The starting design is an 85-residue helical minibinder directed at a glutamine amidotransferase domain-containing protein from Pseudomonadota.

Target sequence: MGICLGAQLIATTLGGEVYQGHVKEIGWSRLTITSQGLASPLKHLEHVHVLHWHGDTFDLPESSKRLAGSIYYPNQAFAVGLNILALQFHVEVDPKSLERWLIGHATELNQAKIDILKLRQENVLYGQALLDKAKLLLRDWLNQLIPV

Starting binder: SNALVVLQLVQIVIFFPGREGRSLIQKIFRAVRRLRDRRLRRRLMKLAEKLAKNADDDEASEEIAREMFEVLKDFLREERRRRHQ

The predicted pose of the binder on its target:
């Protein structure tokens, strides 16, 4: 399922805990980006909506810098040095990917009472801008990687 | 360490099914070559080559990237389990 699972895996691997959050966060919204987030490749996401799709959240690894939160959860992105950038939200959402997610997760969406039409509409409104900014984020992150 | 390279690969591979992911092929090969675990390196090299051959097929490349992610995930889980036993 993309970046969201990656962030939890990275957090767990680095000593953070993953646990069930108090609400399922599914939908399009803007991030609350920290000052350290604005000094990172995440700056490209300052003015776009991202797609949230998670019920679990995590504690930050001890050596990490918090880069962004959401309305519901303060830990949505973190960095460890220049090589690790972990994102709990989705930035690679195109119409084909969204349709596969909607079909594969229909029961989850219905149980959470998510408005599927709204998700589709908001992907049309916000998705391309997100994809364009995600390219810049990825470019900057890849350019800052150092050999490990 | 293998773990840091694996985490780098996780992040790169997550982006691969996306619109610009195909430009990441060289980065994937470079990262896989830095792995010190020969068995893991061999497995991921095969998948990276397969991904490169199928880069223009969205469905095939997505499935191959998903397989790479699962291999990386299993390695990290096994590494964590060994540290906590």

Helix 1 of the binder lies across a largely hydrophobic surface, with L7 against target I10, T13 and L14, Q11 hydrogen-bonded to the target backbone, and F15 against target I3, V91 and L138. Helix 2 meets target K135 and L142, while helix 4 covers target L9. All structures and changes in binding described here come from computation, not measurement. Each round alters the current lead, the best design so far.

## Round 1: K73I

Binder K73, in helix 4, rests against target L9. The model says K73I weakens the interface. The variant has no reliable placement, so the cause is uncertain; branched isoleucine may be a poor substitute for lysine's long, flexible chain.

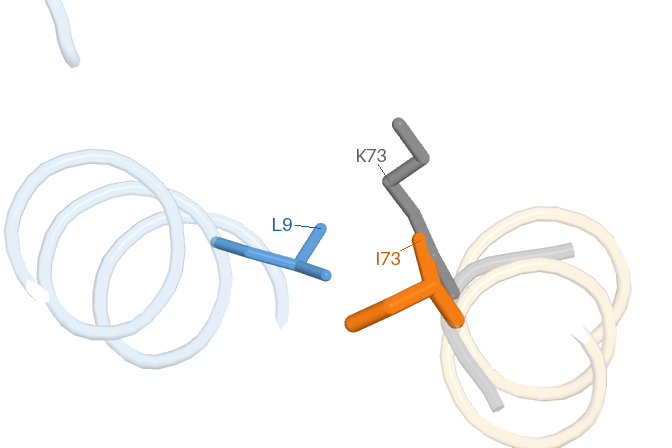
K73I beside target L9, with the old side chain gray, the new one orange and target residues blue. Here and below, any dashes link polar atoms that lie close in one sampled model; the text goes by what most predictions agree on, which may be fewer bonds.

## Round 2: L7A and Q8R

In helix 1, L7 contacts target I10, T13 and L14, while Q8 grazes target N83, L145, I146 and V148. The double variant shows reduced predicted binding and finds no dependable pose. Alanine probably gives up hydrophobic contact, though arginine may share the responsibility.

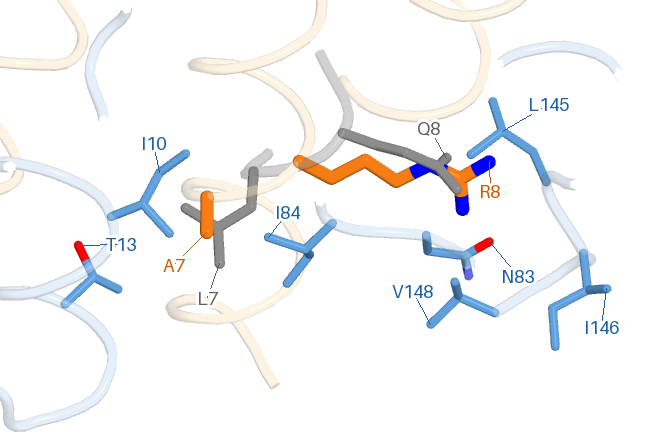
L7A and Q8R among target I10, T13, N83, I84, L145, I146 and V148.

## Round 3: L7F and Q11Y

Binder L7 changes along with Q11, which touches target I10, I84, L85 and W141 and hydrogen-bonds to the backbone of target N83 and L85. The predicted effect is to reduce binding. No clear pose emerges. Two rings may crowd the site, and tyrosine cannot reproduce an amide's hydrogen bonding.

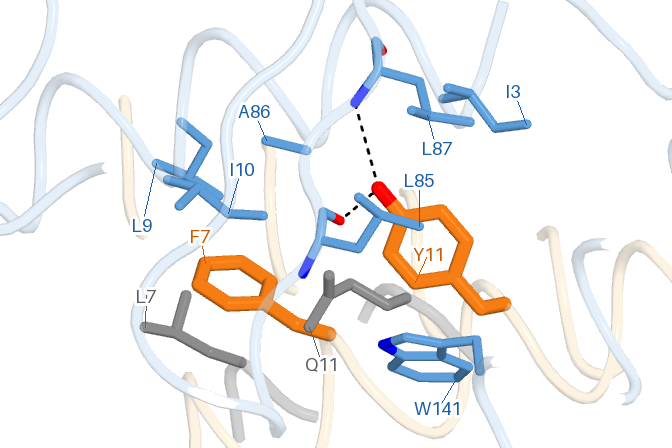
L7F and Q11Y with target I3, L9, I10, L85, A86, L87 and W141.

## Round 4: G18S and R80K

Consider G18S and R80K, where the loop glycine skims target E92 and the helix 4 arginine skims target T12. Predicted affinity is neither raised nor lowered. Both new side chains hydrogen-bond to those partners, and the backbone of binder R19 also bonds to target E92. These bonds may only repay the cost of displacing water, and the substitutions are not kept.

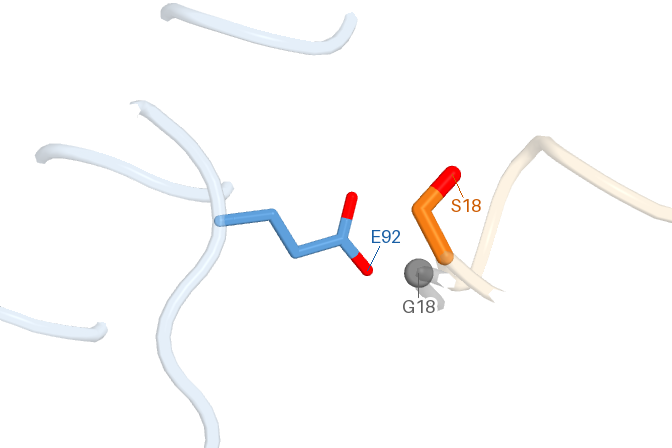
G18S next to target E92.

## Round 5: L4F and L7A

Binder L4 has no lasting target contact, whereas L7 covers target I10, T13 and L14. In the model, this pair weakens the interface and leaves the placement uncertain. A ring one turn away apparently fails to make up for shortening the leucine.

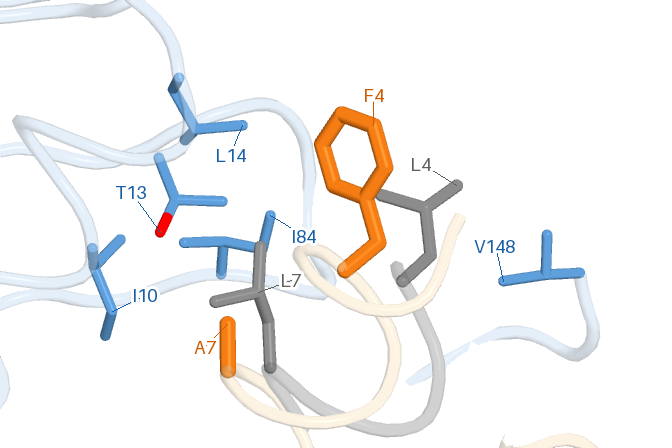
L4F and L7A near target I10, T13, L14, I84 and V148.

## Round 6: R19Q and K27Y

In helix 2, R19 brushes target Q128 and L131, and K27 leans on target L142. The variant shows improved predicted binding and becomes the current lead. Q19 now lies against target K135, and Y27 keeps the contact with target L142. Removing positive charge near a lysine could help, as could covering a leucine with a ring, but neither effect is isolated.

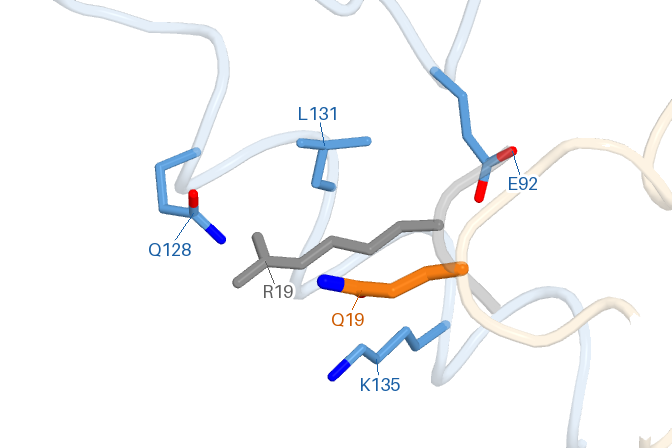
R19Q with target E92, Q128, L131 and K135.

## Round 7: L7F and R80E

In the new lead, L7 still meets target I10, T13 and L14, and R80 rests on target T12. The computed effect of the pair is to reduce binding sharply, with no trustworthy pose. Phenylalanine may fit the patch poorly, and the charge reversal may add its own penalty.

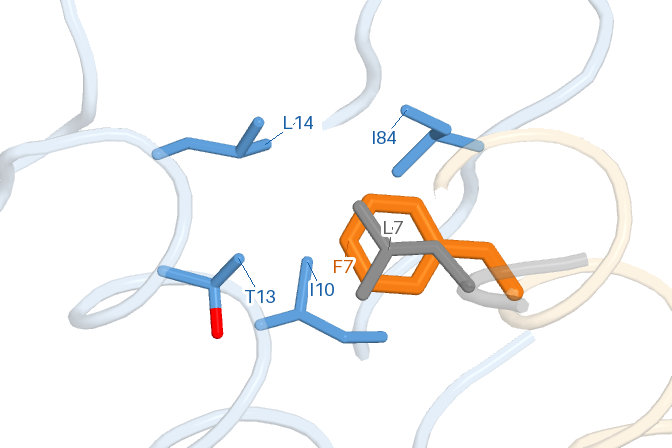
L7F beside target I10, T13, L14 and I84.

## Round 8: Q19L and Y27I

Consider Q19L and Y27I, at residues touching target K135 and L142, respectively. Expected affinity stays about level, so the lead stands. L19 reaches target A134, K135 and L138, and I27 stays on target L142, but binder E20 stops nestling against target K135. The gains and losses may cancel.

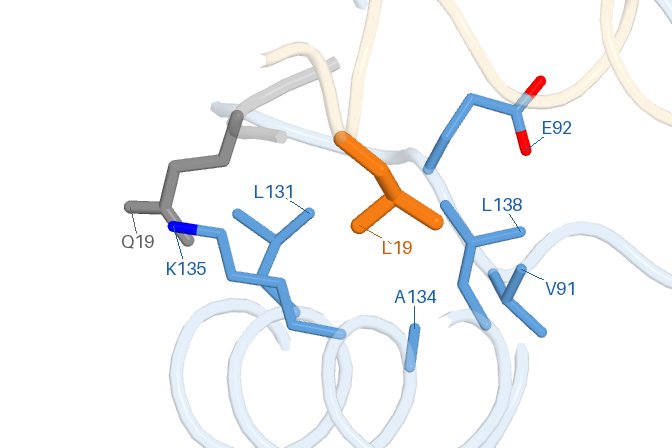
Q19L among target V91, E92, L131, A134, K135 and L138.

## Round 9: E62D

Binder E62, in helix 4, forms a salt bridge with target R100. The model says E62D leaves the interface intact. Aspartate keeps the bridge, suggesting that either chain length serves, and the lead retains glutamate.

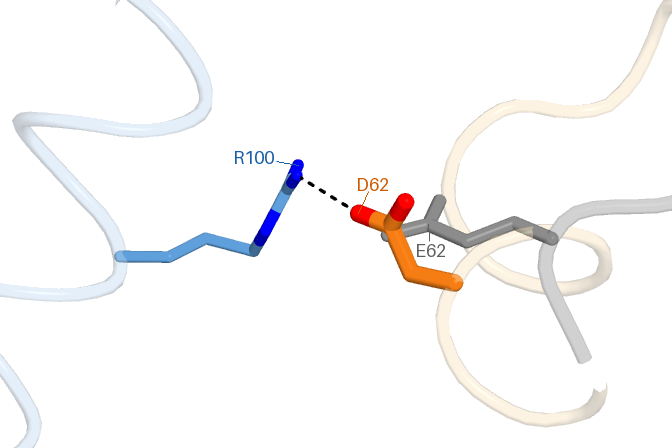
E62D with target R100.

## Round 10: Y27F and F69L

Binder Y27 sits against target L142, and F69 against target L9. The variant shows reduced binding in the prediction. F27 preserves its contact, while L69 has no steady partner, which points to the smaller residue in helix 4 as the likelier cause.

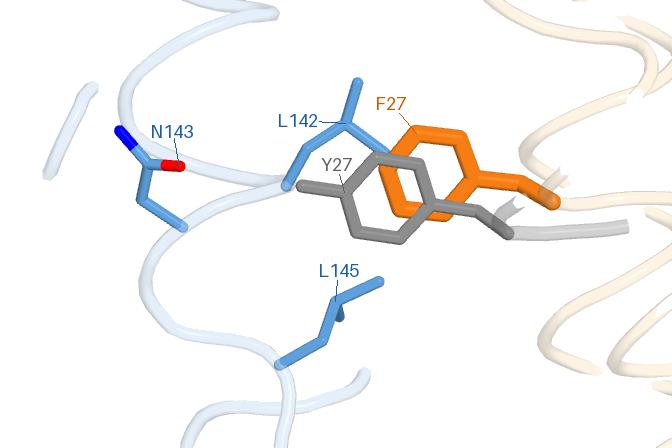
Y27F near target L142, N143 and L145.

## Round 11: Q8L and Q19E

Binder Q8 touches target L145, and Q19 touches target K135. Together the substitutions do essentially nothing to predicted binding and are set aside. The binder adopts a different pose, with L8 among target M1, I10, I84 and W141 and E19 lacking a stable contact. More than one arrangement appears to suit this surface.

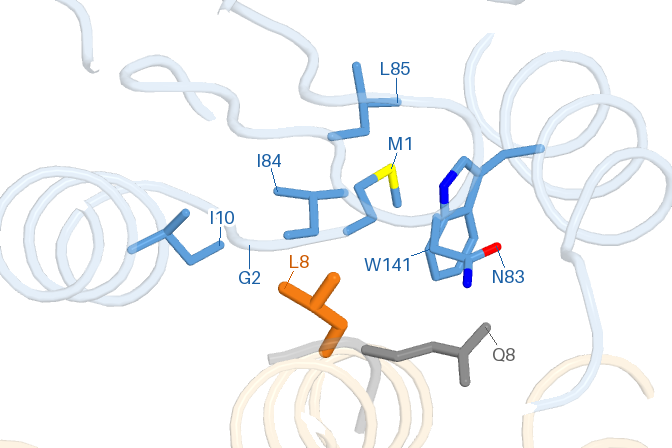
Q8L with target M1, G2, I10, N83, I84, L85 and W141.

## Round 12: L76V and R80H

Consider L76V and R80H in helix 4, where the leucine meets target L9 and the arginine meets target T12. Predicted affinity is lowered. V76 still reaches its partner, but H80 makes only glancing contact. Histidine's shorter reach may be responsible, although valine is also less suited to a helix.

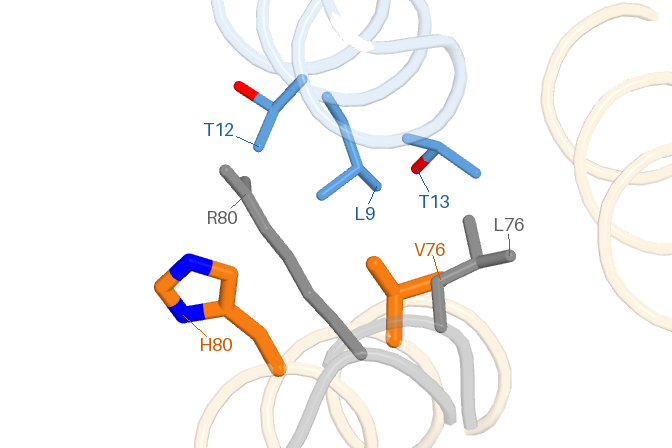
L76V and R80H beside target L9, T12 and T13.

## Round 13: L24W

Binder L24, in helix 2, fits against target L138 and L142. According to the model, L24W weakens the interface. Tryptophan holds no steady contact, and binder E20 loses its packing against target K135, although binder R80 gains a hydrogen bond to the backbone of target T12. The indole is probably too bulky for the leucine's place.

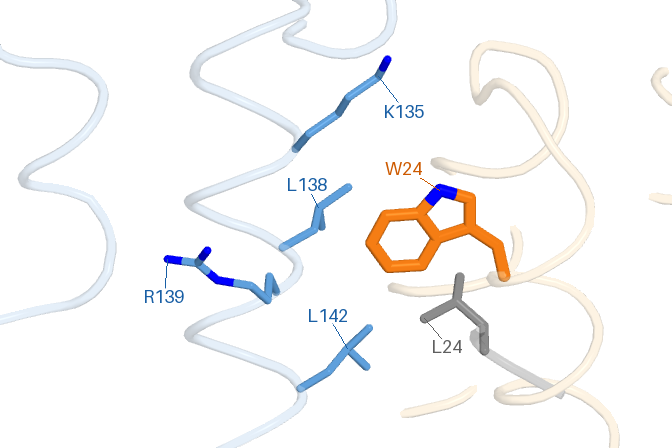
L24W with target K135, L138, R139 and L142.

## Round 14: L7R

Binder L7 covers target I10, T13 and L14. The L7R variant shows reduced predicted binding and cannot be placed with confidence. A charge is likely costly on this mostly nonpolar patch, and the alanine and phenylalanine variants are also consistent with a preference for leucine.

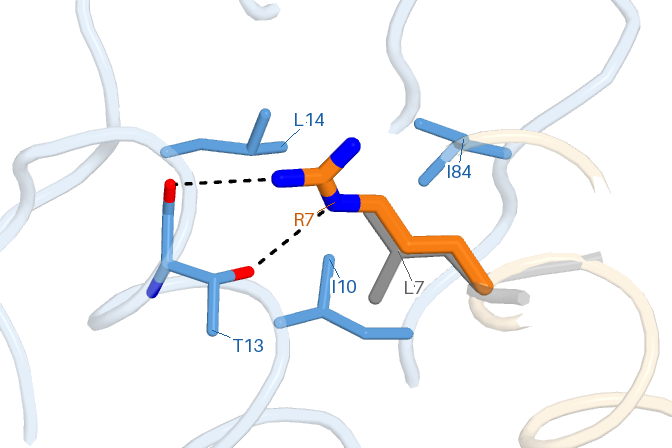
L7R near target I10, T13, L14 and I84.

## Round 15: P17K and K50R

Neither binder P17, in a loop, nor K50, in helix 3, contacts the target consistently. The predicted effect of the pair is to improve binding greatly, and the variant becomes the current lead.

The new residues also lack steady contacts, but the pose shifts, and binder L4 takes over target I10, T13 and L14 from L7. Direct contacts at the substituted sites do not explain the gain. Removing proline may free the loop and let helix 1 reseat, though a contribution from K50R cannot be excluded.

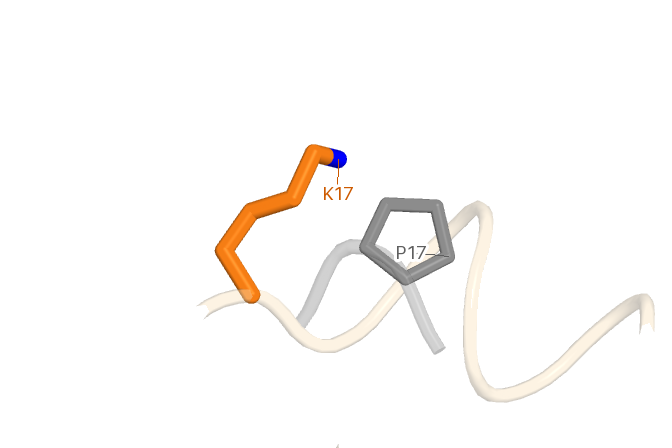
P17K, with no target residue close enough to be drawn.

## Round 16: Q8R

Consider Q8R in this shifted pose, where Q8 lies among target M1, I10, I84 and W141 and hydrogen-bonds to the backbone of target M1, N83 and L85. Predicted affinity falls steeply.

R8 instead bonds to target N83 and the backbone of target I146, and rests on target L145. The pose moves again: binder F15 gains target V91 and L138, but L4 loses target T13, L14 and I84. The long, charged chain apparently cannot occupy the glutamine's niche.

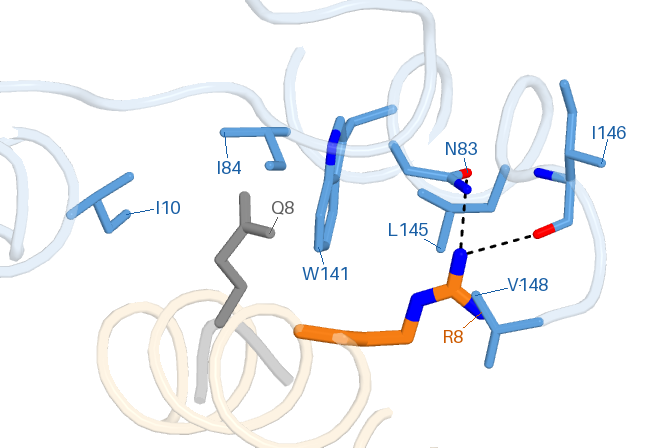
Q8R among target I10, N83, I84, W141, L145, I146 and V148.

## Round 17: F16L and R34F

Binder F16 contacts target M1, E92 and A134, and R34 contacts target P147. The model says the pair weakens the interface. L16 only grazes target L138, and F34 only grazes target V148. Binder Q8 also loses target I84, and E20 loses target L138. Looser contact at either substituted site could explain the decline.

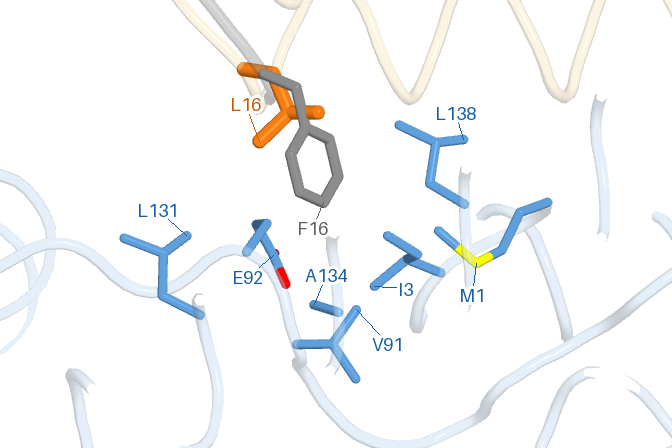
F16L with target M1, I3, V91, E92, L131, A134 and L138.

## Round 18: L76V and R77E

Binder L76 now just reaches target T13, and R77 skims target L9. The variant shows essentially unchanged predicted binding and is not adopted. V76 settles on target L9, E77 remains marginal, and binder R83 bonds to the backbone of target T13. These gains may be offset as binder E20 loses target L138 and F69 loses target G6.

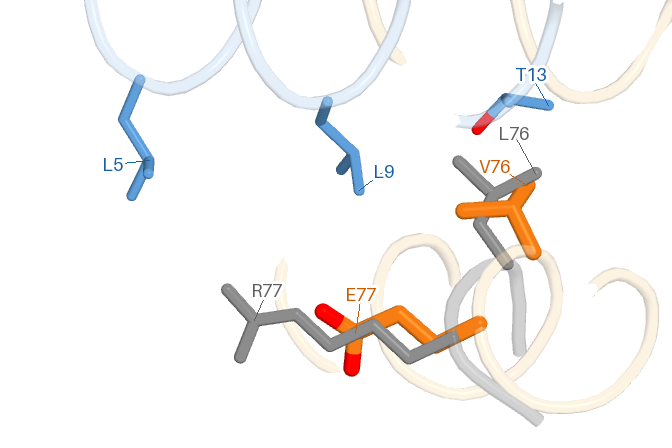
L76V and R77E beside target L5, L9 and T13.

## Round 19: Y27K

Binder Y27 lies against target L142 and L145, and Y27K restores the starting residue. Its computed effect is to improve binding, and it is kept.

K27 scarcely reaches target L142. Elsewhere, binder Q8 gains a main-chain hydrogen bond with target M1, I12 gains target L142 and F15 trades target I3 for V91, while F16 loses target M1 and E92. Removing the ring may let helix 1 settle better in the shifted pose.

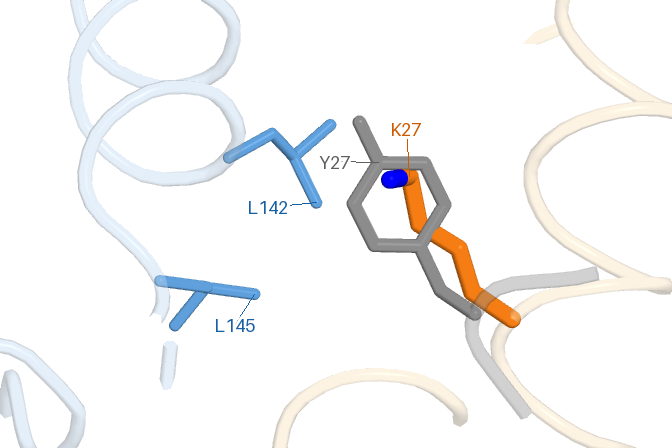
Y27K near target L142 and L145.

## The resulting design

The best design carries P17K, R19Q and K50R. It is predicted to bind far better than the start, and its modelled interface is confident.

Final binder: SNALVVLQLVQIVIFFKGQEGRSLIQKIFRAVRRLRDRRLRRRLMKLAERLAKNADDDEASEEIAREMFEVLKDFLREERRRRHQ

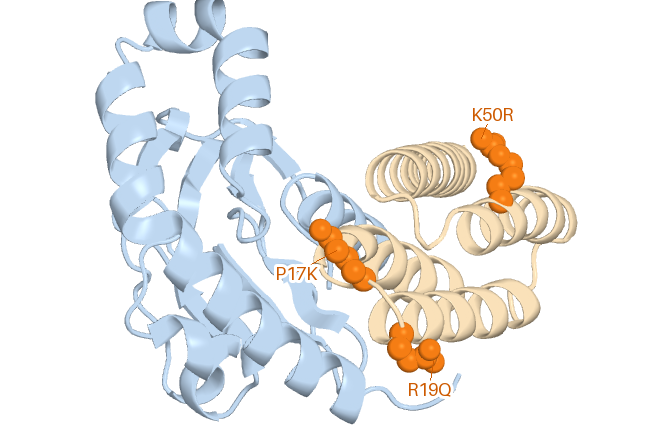
The final complex, with the target pale blue, the binder pale orange and side chains that differ from the start as orange spheres.

## What the target wants from a binder

The predictions favor an interface carried by helix 1 and the loop after it. Leucine at binder position 4 covers target I10, T13, L14 and I84. Glutamine at 8 fits beside target W141 and bonds to the backbone of target M1, N83 and L85, while glutamine at 11 bonds to the backbone of target I3. Isoleucine at 12 and phenylalanines at 15 and 16 supply hydrophobic bulk around target L138.

At the flanks, binder E20 pairs with target K135 and R139, R34 holds target V148, F69 and K73 cover target L9, and R80 reaches target T12. The models also favor lysine at 17 together with arginine at 50, though neither contacts the target steadily, and in that setting prefer lysine to tyrosine at 27.

They disfavor arginine at binder position 7 or 8, tryptophan at 24 and isoleucine at 73. Paired substitutions also caution against other replacements for binder L7 and against shrinking F16 or F69. Extra peripheral hydrogen bonds bring no clear predicted gain, and the seating of helix 1 appears to matter more.